# Nanobody design against a DUF4440 domain-containing protein from Cyanobacteriota

Target sequence: MNSVMIETIRNFSKRWNEMSATKNLSGMVALYATDTLWLPPNDARSIGTIAVRETYERLFQAQNISLVHTTDNIMVSKLGDMATEIGAYELSMDTPQGEFKDKGKYFFLLIKVDGEWKIAADMFNSDKPVLEQRS

Starting nanobody (both chains numbered sequentially): EVQLQESGGGLVQAGGSLRLSCAASGRTDSIKFVGWFRQAPGKEREFVAEILFTFNVPYYADSVKGRFTISRDNAKNTVYLQMNSLKPEDTAVYYCAAKLLGAKGYSYWGQGTQVTVSS

This is the structural model for those sequences.
């Protein structure tokens, strides 16, 4: 296990949280590979950074928005050119109807692009159960 | 192509409730937002609420604060607008609309459903 490489991925995760905390849209999008896979729950996948940008642009407009990642596990490939990160997210914001909250888990596939780590795939889903409606 | 069909409009007394539905069909896989807009006679169309499909995050106009709730049923490709504590000034034609990934704005619109709130 390469402890220097794991610490590098931990620093990447800190940068992700910093972009979120400062609502830095351009900095957040820059952490994603140009052909990243956006893999939300119960929805079609998207390729590229447009979905990333549009999602965080809207989220960062919310009052008192907080979206935080907590890293649980990091694995790095033998060659040091790929990594995975698994963790938990917590999302909260104020709405006119009261506080909106969500929490769940995320999976990052990370790759090196020109010497920099980038998110090649971002899969996530809420811990909340799915509710069905009957008509 | 995306088709949207509103339902649930009608006549209701002030203080009452209505639930609007927006059923989406066609090529819905690129939809990233669904919104509700309304237009009263002689006025411009105004934003009411929208839901970001990622995280199902709701957003509301200040005029409907605390009274309207937007929600989504992924299994039915349907977005709802629950309207409570209705006021005569809520009287309008309500339209649902969809914004696709990469679009500059809302490109697909329903035909509208009339909501009339009597005093």
């Amino acid at each position: 296990m390469n402890s220097v490489m794991i610490e590098t991925i931990r620093n990447f995760s800190k940068r992700w949280n910093e972009m979120s905390a400062t609502k830095n849209l351009s900095g957040m999008v820059a952490l994603y590979a140009t052909d990243t896979l956006w893999l939300p729950p119960n929805d079609a996948r998207s390729i590229g950074t447009i979905a990333v940008r549009e999602t965080y642009e809207r989220l960062f407009q919310a009052q008192n928005i907080s979206l935080v990642h907590t890293t649980d596990n990091i694995m790095v490939s033998k060659l040091g050119d790929m990594a995975t990160e698994i963790g938990a997210y917590e999302l909260s914001m104020d709405t006119p109807q009261g506080e909106f909250k969500d929490k769940g888990k995320y999976f990052f596939l990370l790759i090196k692009v020109d010497g920099e780590w980038k998110i090649a795939a971002d899969m996530f889903n809420s811990d909340k159960p799915v509710l069905e409606q009957r008509s | 192509e995306v088709q949207l069909q509103e339902s649930g409009g009608g006549l209701v007394q002030a203080g009452g409730s209505l639930r609007l539905s927006c059923a989406a069909s066609g090529r819905t896989d690129s939809i990233k937002f669904v919104g509700w807009f309304r237009q009263a006679p002689g006025k411009e169309r105004e934003f009411v609420a929208e839901i970001l499909f990622t995280f199902n995050v709701p957003y509301y106009a200040d005029s409907v604060k605390g009274r309207f709730t937007i929600s989504r049923d992924n299994a039915k490709n349907t977005v709802y607008l629950q309207m409570n504590s209705l006021k005569p000034e809520d009287t309008a034609v309500y339209y649902c609309a969809a914004k696709l990934l990469g679009a500059k704005g809302y490109s697909y619109w329903g035909q509208g459903t009339q909501v009339t709130v009597s005093s």

All structures and binding effects described here were computed, and none was measured.

## CDR3 and CDR2 against the target's helix and strands

Leu101Ile, in the binder's CDR3, lowered computed binding. Leucine had rested against target helix residues Ile50 and Ala51, whereas isoleucine kept only Ile50. Branching closer to the backbone probably fitted this surface less well, and a new hydrogen bond from binder Thr54 to target Thr55 did not compensate. The starting sequence remained the working design.

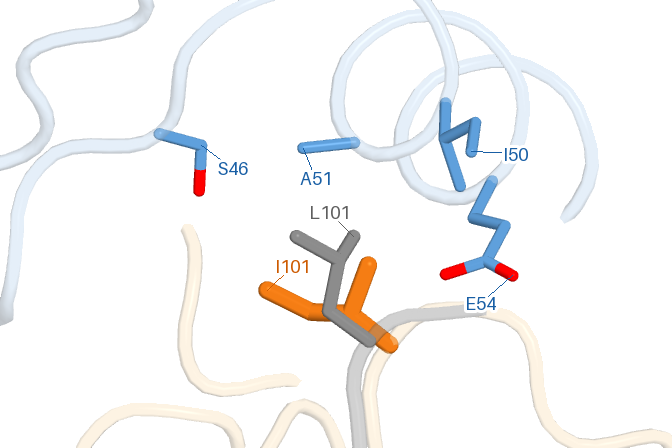
Leu101Ile beside target Ile50, Ala51 and Glu54, with the old side chain gray, the new one orange and target residues blue, as in all close-ups. Dashes in these pictures mark polar contacts in a single prediction; the text goes by what most predictions agree on, which may be fewer bonds.

With Phe55Ser in CDR2, the modelled interface deteriorated sharply. Phenylalanine had packed against target Leu59 and the strand residues Tyr89, Leu91 and Phe124, but the serine variant could not be placed reliably. A small polar side chain presumably left this hydrophobic pocket unfilled, and Phe55 was retained.

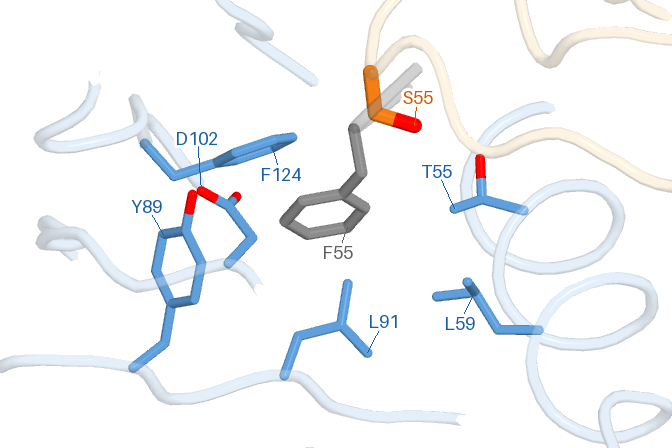
Phe55Ser overlaid on the earlier pose, near target Leu59, Tyr89, Leu91 and Phe124.

## Around target Glu54 and Arg58

Lys32Asn in CDR1 raised computed binding and entered the working design. Lysine had only grazed target Asp43, Ala44 and Ser46. Asparagine instead formed a hydrogen bond to Glu54 on the target helix, and binder Lys99 gained a salt bridge to the same glutamate. The short amide seemed to help organize polar partners around that carboxylate.

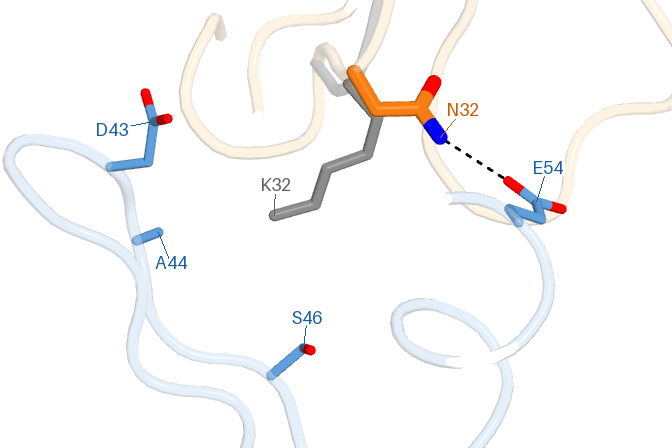
Lys32Asn with target Asp43, Ala44, Ser46 and Glu54.

The predicted effect of Leu52Trp in CDR2 was strongly negative, so leucine stayed. It had packed on target Leu59, and tryptophan extended this to Thr55 and Arg58, while binder Lys65 gained a hydrogen bond to the backbone of target Pro96. However, binder Asp29, Thr54 and Phe55 lost their packing on target Ala44, Thr55 and Tyr89, respectively. The bulky ring may have made its own contacts by displacing other parts of the binder.

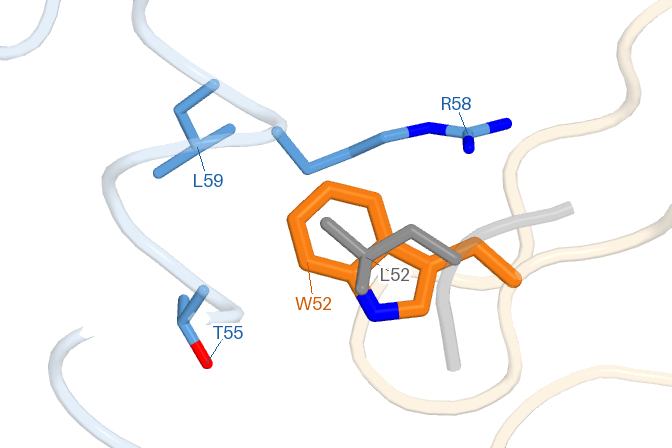
Leu52Trp against target Thr55, Arg58 and Leu59.

Glu50Tyr in CDR2 made the nanobody much less likely to bind, by the model, and was dropped. Glutamate had formed a salt bridge with target Arg58, and with tyrosine no dependable binding arrangement emerged. Loss of the negative charge was a likely cause, although the added bulk could also have mattered.

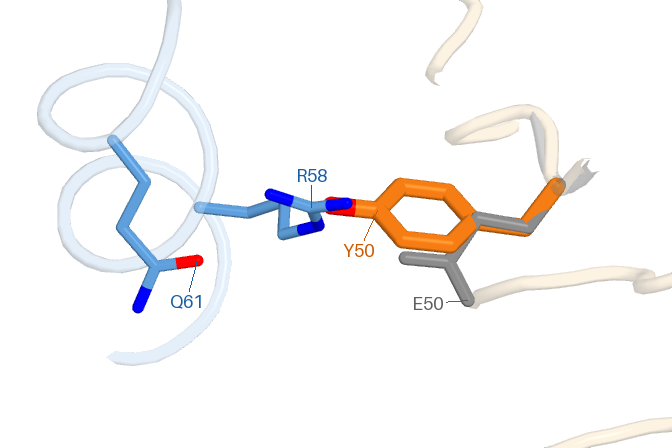
Glu50Tyr superimposed on the earlier pose, beside target Arg58 and Gln61.

Computed binding fell steeply with Gly102Arg in CDR3. The glycine backbone had donated a hydrogen bond to target Glu54, while the arginine variant had no well-defined position on the target. Although arginine can pair with glutamate, this close approach probably needed glycine's small size or backbone flexibility. Gly102 was kept.

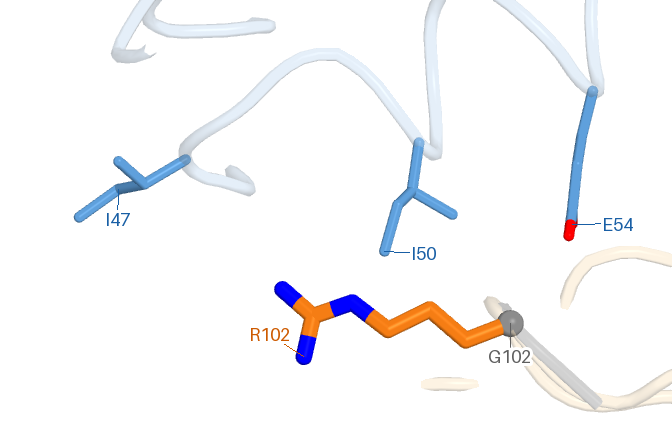
Gly102Arg laid onto the earlier pose, near target Ile47, Ile50 and Glu54.

## Central and peripheral positions in CDR2 and CDR3

Phe53Leu in CDR2 had a negative predicted effect and was not adopted. Both side chains merely brushed target Asp43, so direct contacts did not explain the result. Binder Asp29 lost its packing on target Ala44, which suggested that the phenylalanine might support the neighboring CDR1 loop.

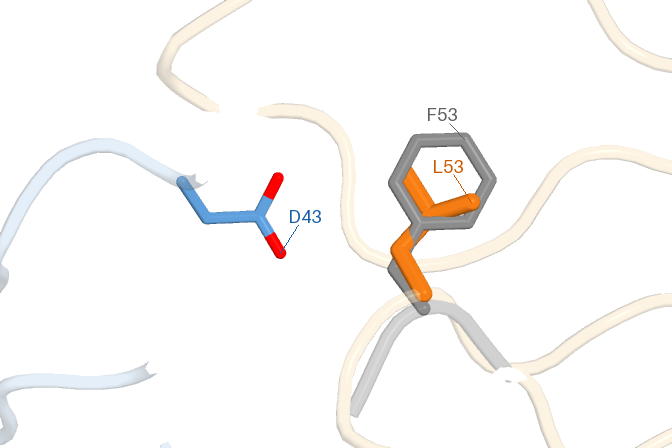
Phe53Leu near target Asp43.

After Val57Met, also in CDR2, the modelled interface deteriorated greatly. Valine had sat against target Leu59, Met93 and Phe100, but the methionine variant yielded no trustworthy placement. Methionine is also hydrophobic, so its greater length and flexibility were the likelier problem. The working design kept valine.

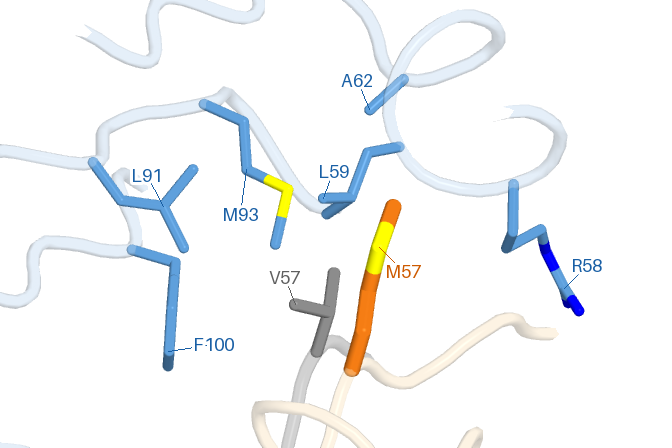
Val57Met among target Leu59, Ala62, Leu91, Met93 and Phe100.

Ala103Val in CDR3 left computed binding essentially unchanged. Either residue made only marginal contact with target Glu54, so the extra methyl groups apparently had little to pack against. A backbone hydrogen bond from binder Val64 to target Gln97 appeared elsewhere without clear benefit, and alanine remained.

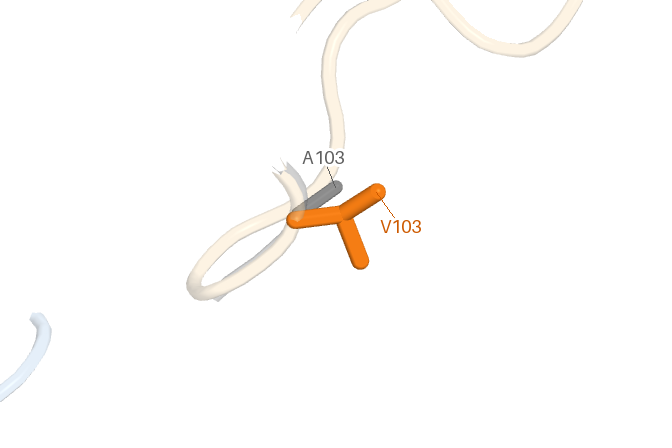
Ala103Val, with no target residue close enough to be drawn.

With Tyr59Arg in CDR2, computed binding went down. Tyrosine had packed on target Arg58 and Ala62 and hydrogen-bonded to the Arg58 backbone. Arginine still lay against Arg58, but brought like charges together, which was probably unfavorable. Binder Leu52 shifted from target Leu59 to Arg58, and binder Pro58 gained a backbone hydrogen bond to that arginine. Binder Val57 and Asp29 also lost target Phe100 and Ala44, respectively. The change was discarded.

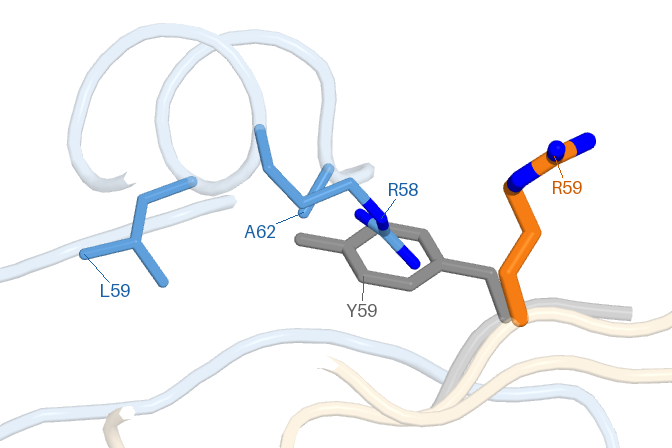
Tyr59Arg beside target Arg58, Leu59 and Ala62.

Lys99Trp in CDR3 had a large negative predicted effect, and lysine was retained. Its salt bridge with target Glu54 was not available to tryptophan, and the variant could not be docked with confidence. A large neutral ring was plausibly a poor substitute for a flexible, positive side chain beside this carboxylate.

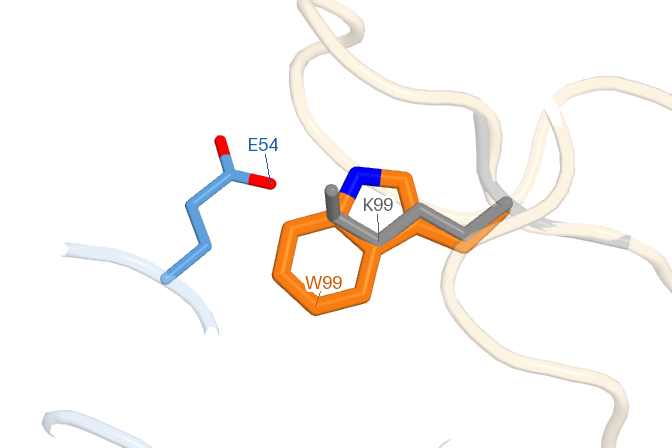
Lys99Trp overlaid on the earlier pose, next to target Glu54.

## The aromatic side chains of CDR2

The modelled interface improved with Phe55Tyr, which was carried forward. Tyrosine preserved the ring's packing on target Leu59, Tyr89, Leu91 and Phe124, and binder framework residue Asn74 gained a hydrogen bond to the backbone of target Asn42. The new hydroxyl had no evident hydrogen-bond partner, so local contacts did not fully explain the gain. Together with the serine result, this suggested that the pocket needed the ring and could accommodate a hydroxyl on it.

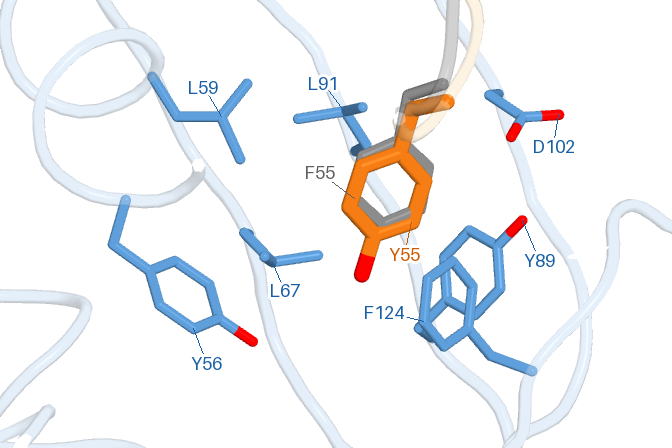
Phe55Tyr among target Leu59, Leu67, Tyr89, Leu91, Asp102 and Phe124.

Tyr59Phe made the nanobody more likely to bind, by the model, and joined the working design. Removing the hydroxyl eliminated the hydrogen bond to the backbone of target Arg58, but the ring still packed on that residue and now also reached Met93. Nonpolar packing appeared to be worth more here than the hydrogen bond.

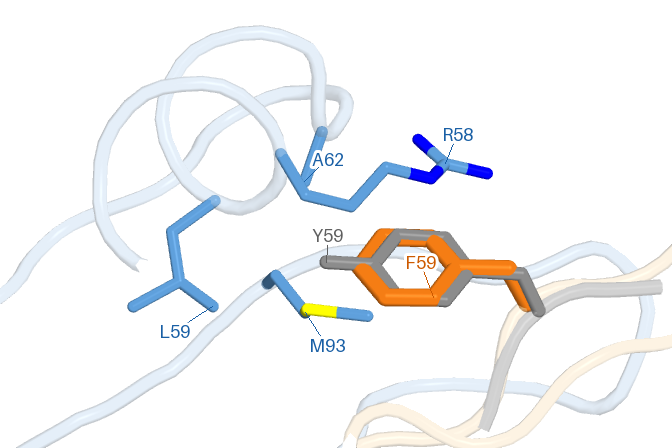
Tyr59Phe with target Arg58, Leu59, Ala62 and Met93.

## CDR1 and CDR3 near target Ala44 and Ala51

Computed binding went down with Asp29Pro in CDR1. Aspartate had rested on target loop residue Ala44, whereas proline made no consistent contact. In the binder framework, Tyr60 gained packing on target Thr95 and Thr69 gained a hydrogen bond to Gln97, while Val64 lost its backbone bond to Gln97. Proline's restricted backbone may have reshaped the loop and shifted the binder. Asp29 stayed.

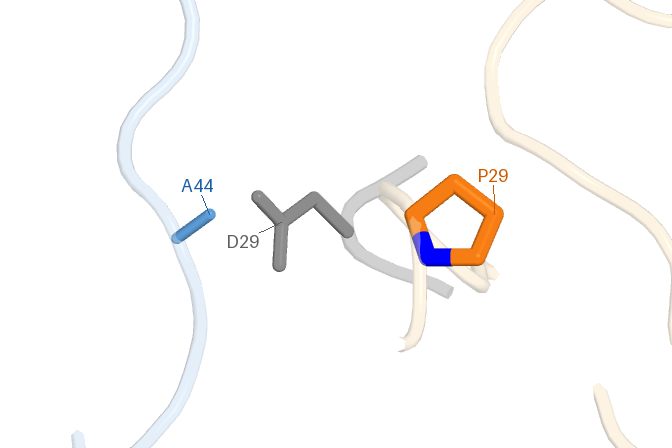
Asp29Pro near target Ala44.

Leu101Phe in CDR3 had a strongly negative predicted effect. Leucine had covered target Ile50 and Ala51, but phenylalanine kept only Ala51. Binder Lys99 lost its salt bridge to target Glu54 and binder Asp29 lost Ala44, although binder Thr54 gained a hydrogen bond to target Trp38. As with isoleucine, hydrophobicity alone seemed insufficient without leucine's shape, and the working design was unchanged.

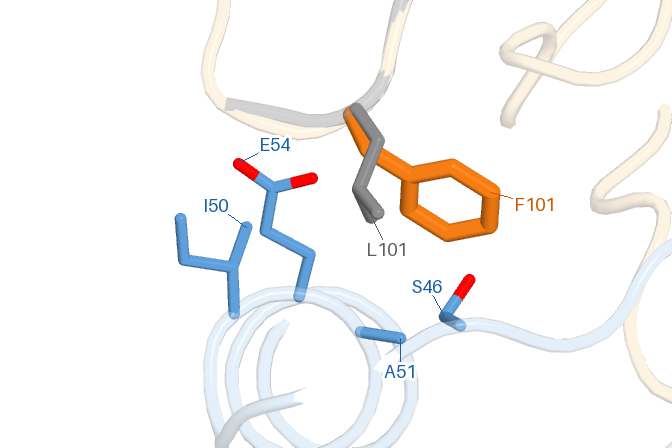
Leu101Phe beside target Ser46, Ile50, Ala51 and Glu54.

## CDR2 against target Arg58 and the strand pocket

Phe59Val caused a large drop in computed binding and was set aside. Phenylalanine had spanned target Arg58 and Met93, while the valine variant found no reliable pose. Valine was probably too short to replace the ring's broad packing surface.

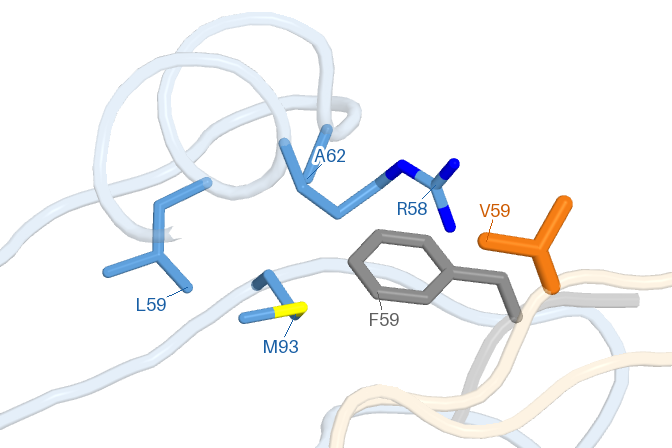
Phe59Val near target Arg58, Leu59, Ala62 and Met93.

With Tyr55Glu, the nanobody was far less likely to bind, by the model. In the working design, tyrosine packed on target Leu59, Leu67, Tyr89, Leu91 and Phe124, but with glutamate the complex was poorly defined. The change removed the ring, as serine had, and would have put a charge in largely hydrophobic surroundings, a likely further cost. Tyr55 was kept.

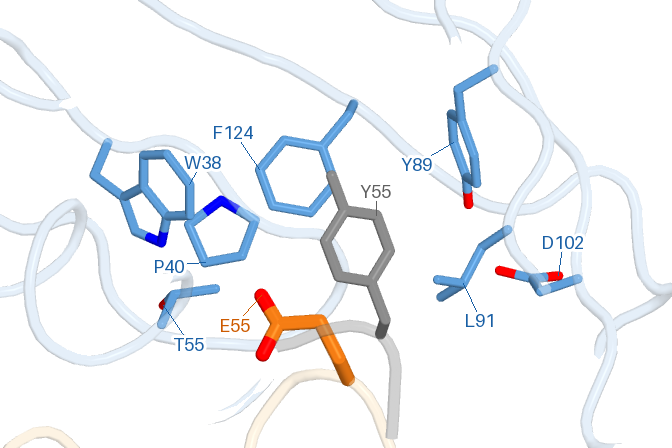
Tyr55Glu superimposed on the earlier pose, near target Trp38, Tyr89, Leu91, Asp102 and Phe124.

The modelled interface deteriorated markedly with Phe59Glu, which was also rejected. The ring's packing on target Arg58 and Met93 gave way to no convincing arrangement, even though glutamate could in principle pair with arginine. Across tyrosine, phenylalanine, arginine, valine and glutamate, this position appeared to favor an aromatic ring over either charge or a small hydrophobic group.

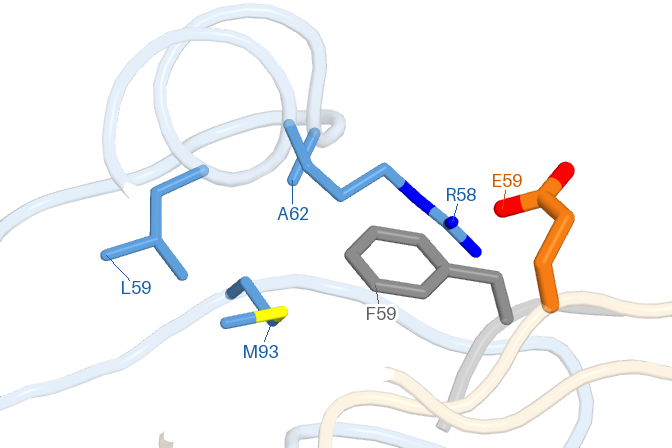
Phe59Glu beside target Arg58, Leu59, Ala62 and Met93.

## The whole interface

The best design overall combined Lys32Asn, Phe55Tyr and Tyr59Phe. Its predicted binding was far better than that of the starting nanobody, and its interface was modelled with confidence.

Final sequence: EVQLQESGGGLVQAGGSLRLSCAASGRTDSINFVGWFRQAPGKEREFVAEILFTYNVPFYADSVKGRFTISRDNAKNTVYLQMNSLKPEDTAVYYCAAKLLGAKGYSYWGQGTQVTVSS

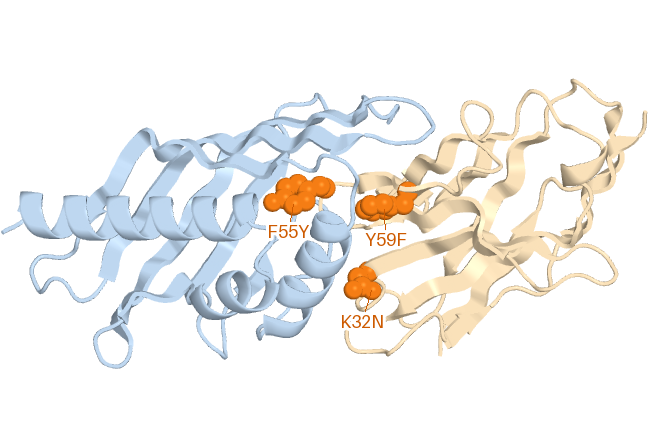
The whole final complex, with the target pale blue, the binder pale orange and the side chains that differ from the start as orange spheres.

## What this target wants from a binder

The predictions favored a closely fitted hydrophobic CDR2. Binder position 55 needed an aromatic ring, preferably tyrosine, in the pocket formed by target Leu59, Leu67, Tyr89, Leu91 and Phe124. Position 59 did best with phenylalanine against target Arg58 and Met93. Between these contacts, binder Leu52 and Val57 were preferred to the larger residues tried.

On the target helix, the predictions favored complementary polar partners: binder Glu50 for target Arg58, and binder Asn32, Lys99 and the Gly102 backbone for target Glu54. Binder Leu101 fitted target Ile50 and Ala51 better than isoleucine or phenylalanine did. At the edges, Asp29 and Phe53 were worth keeping, while position 103 tolerated alanine or valine. Binder framework contacts with target Asn42, Asp43, Pro96 and Gln97 completed the interface, but were not tested by direct changes.

The changes to avoid, according to the model, were small or charged residues at binder positions 55 and 59, extra bulk at 52, 57, 101 and 102, proline at 29, and aromatic replacements for the salt-bridging residues at 50 and 99.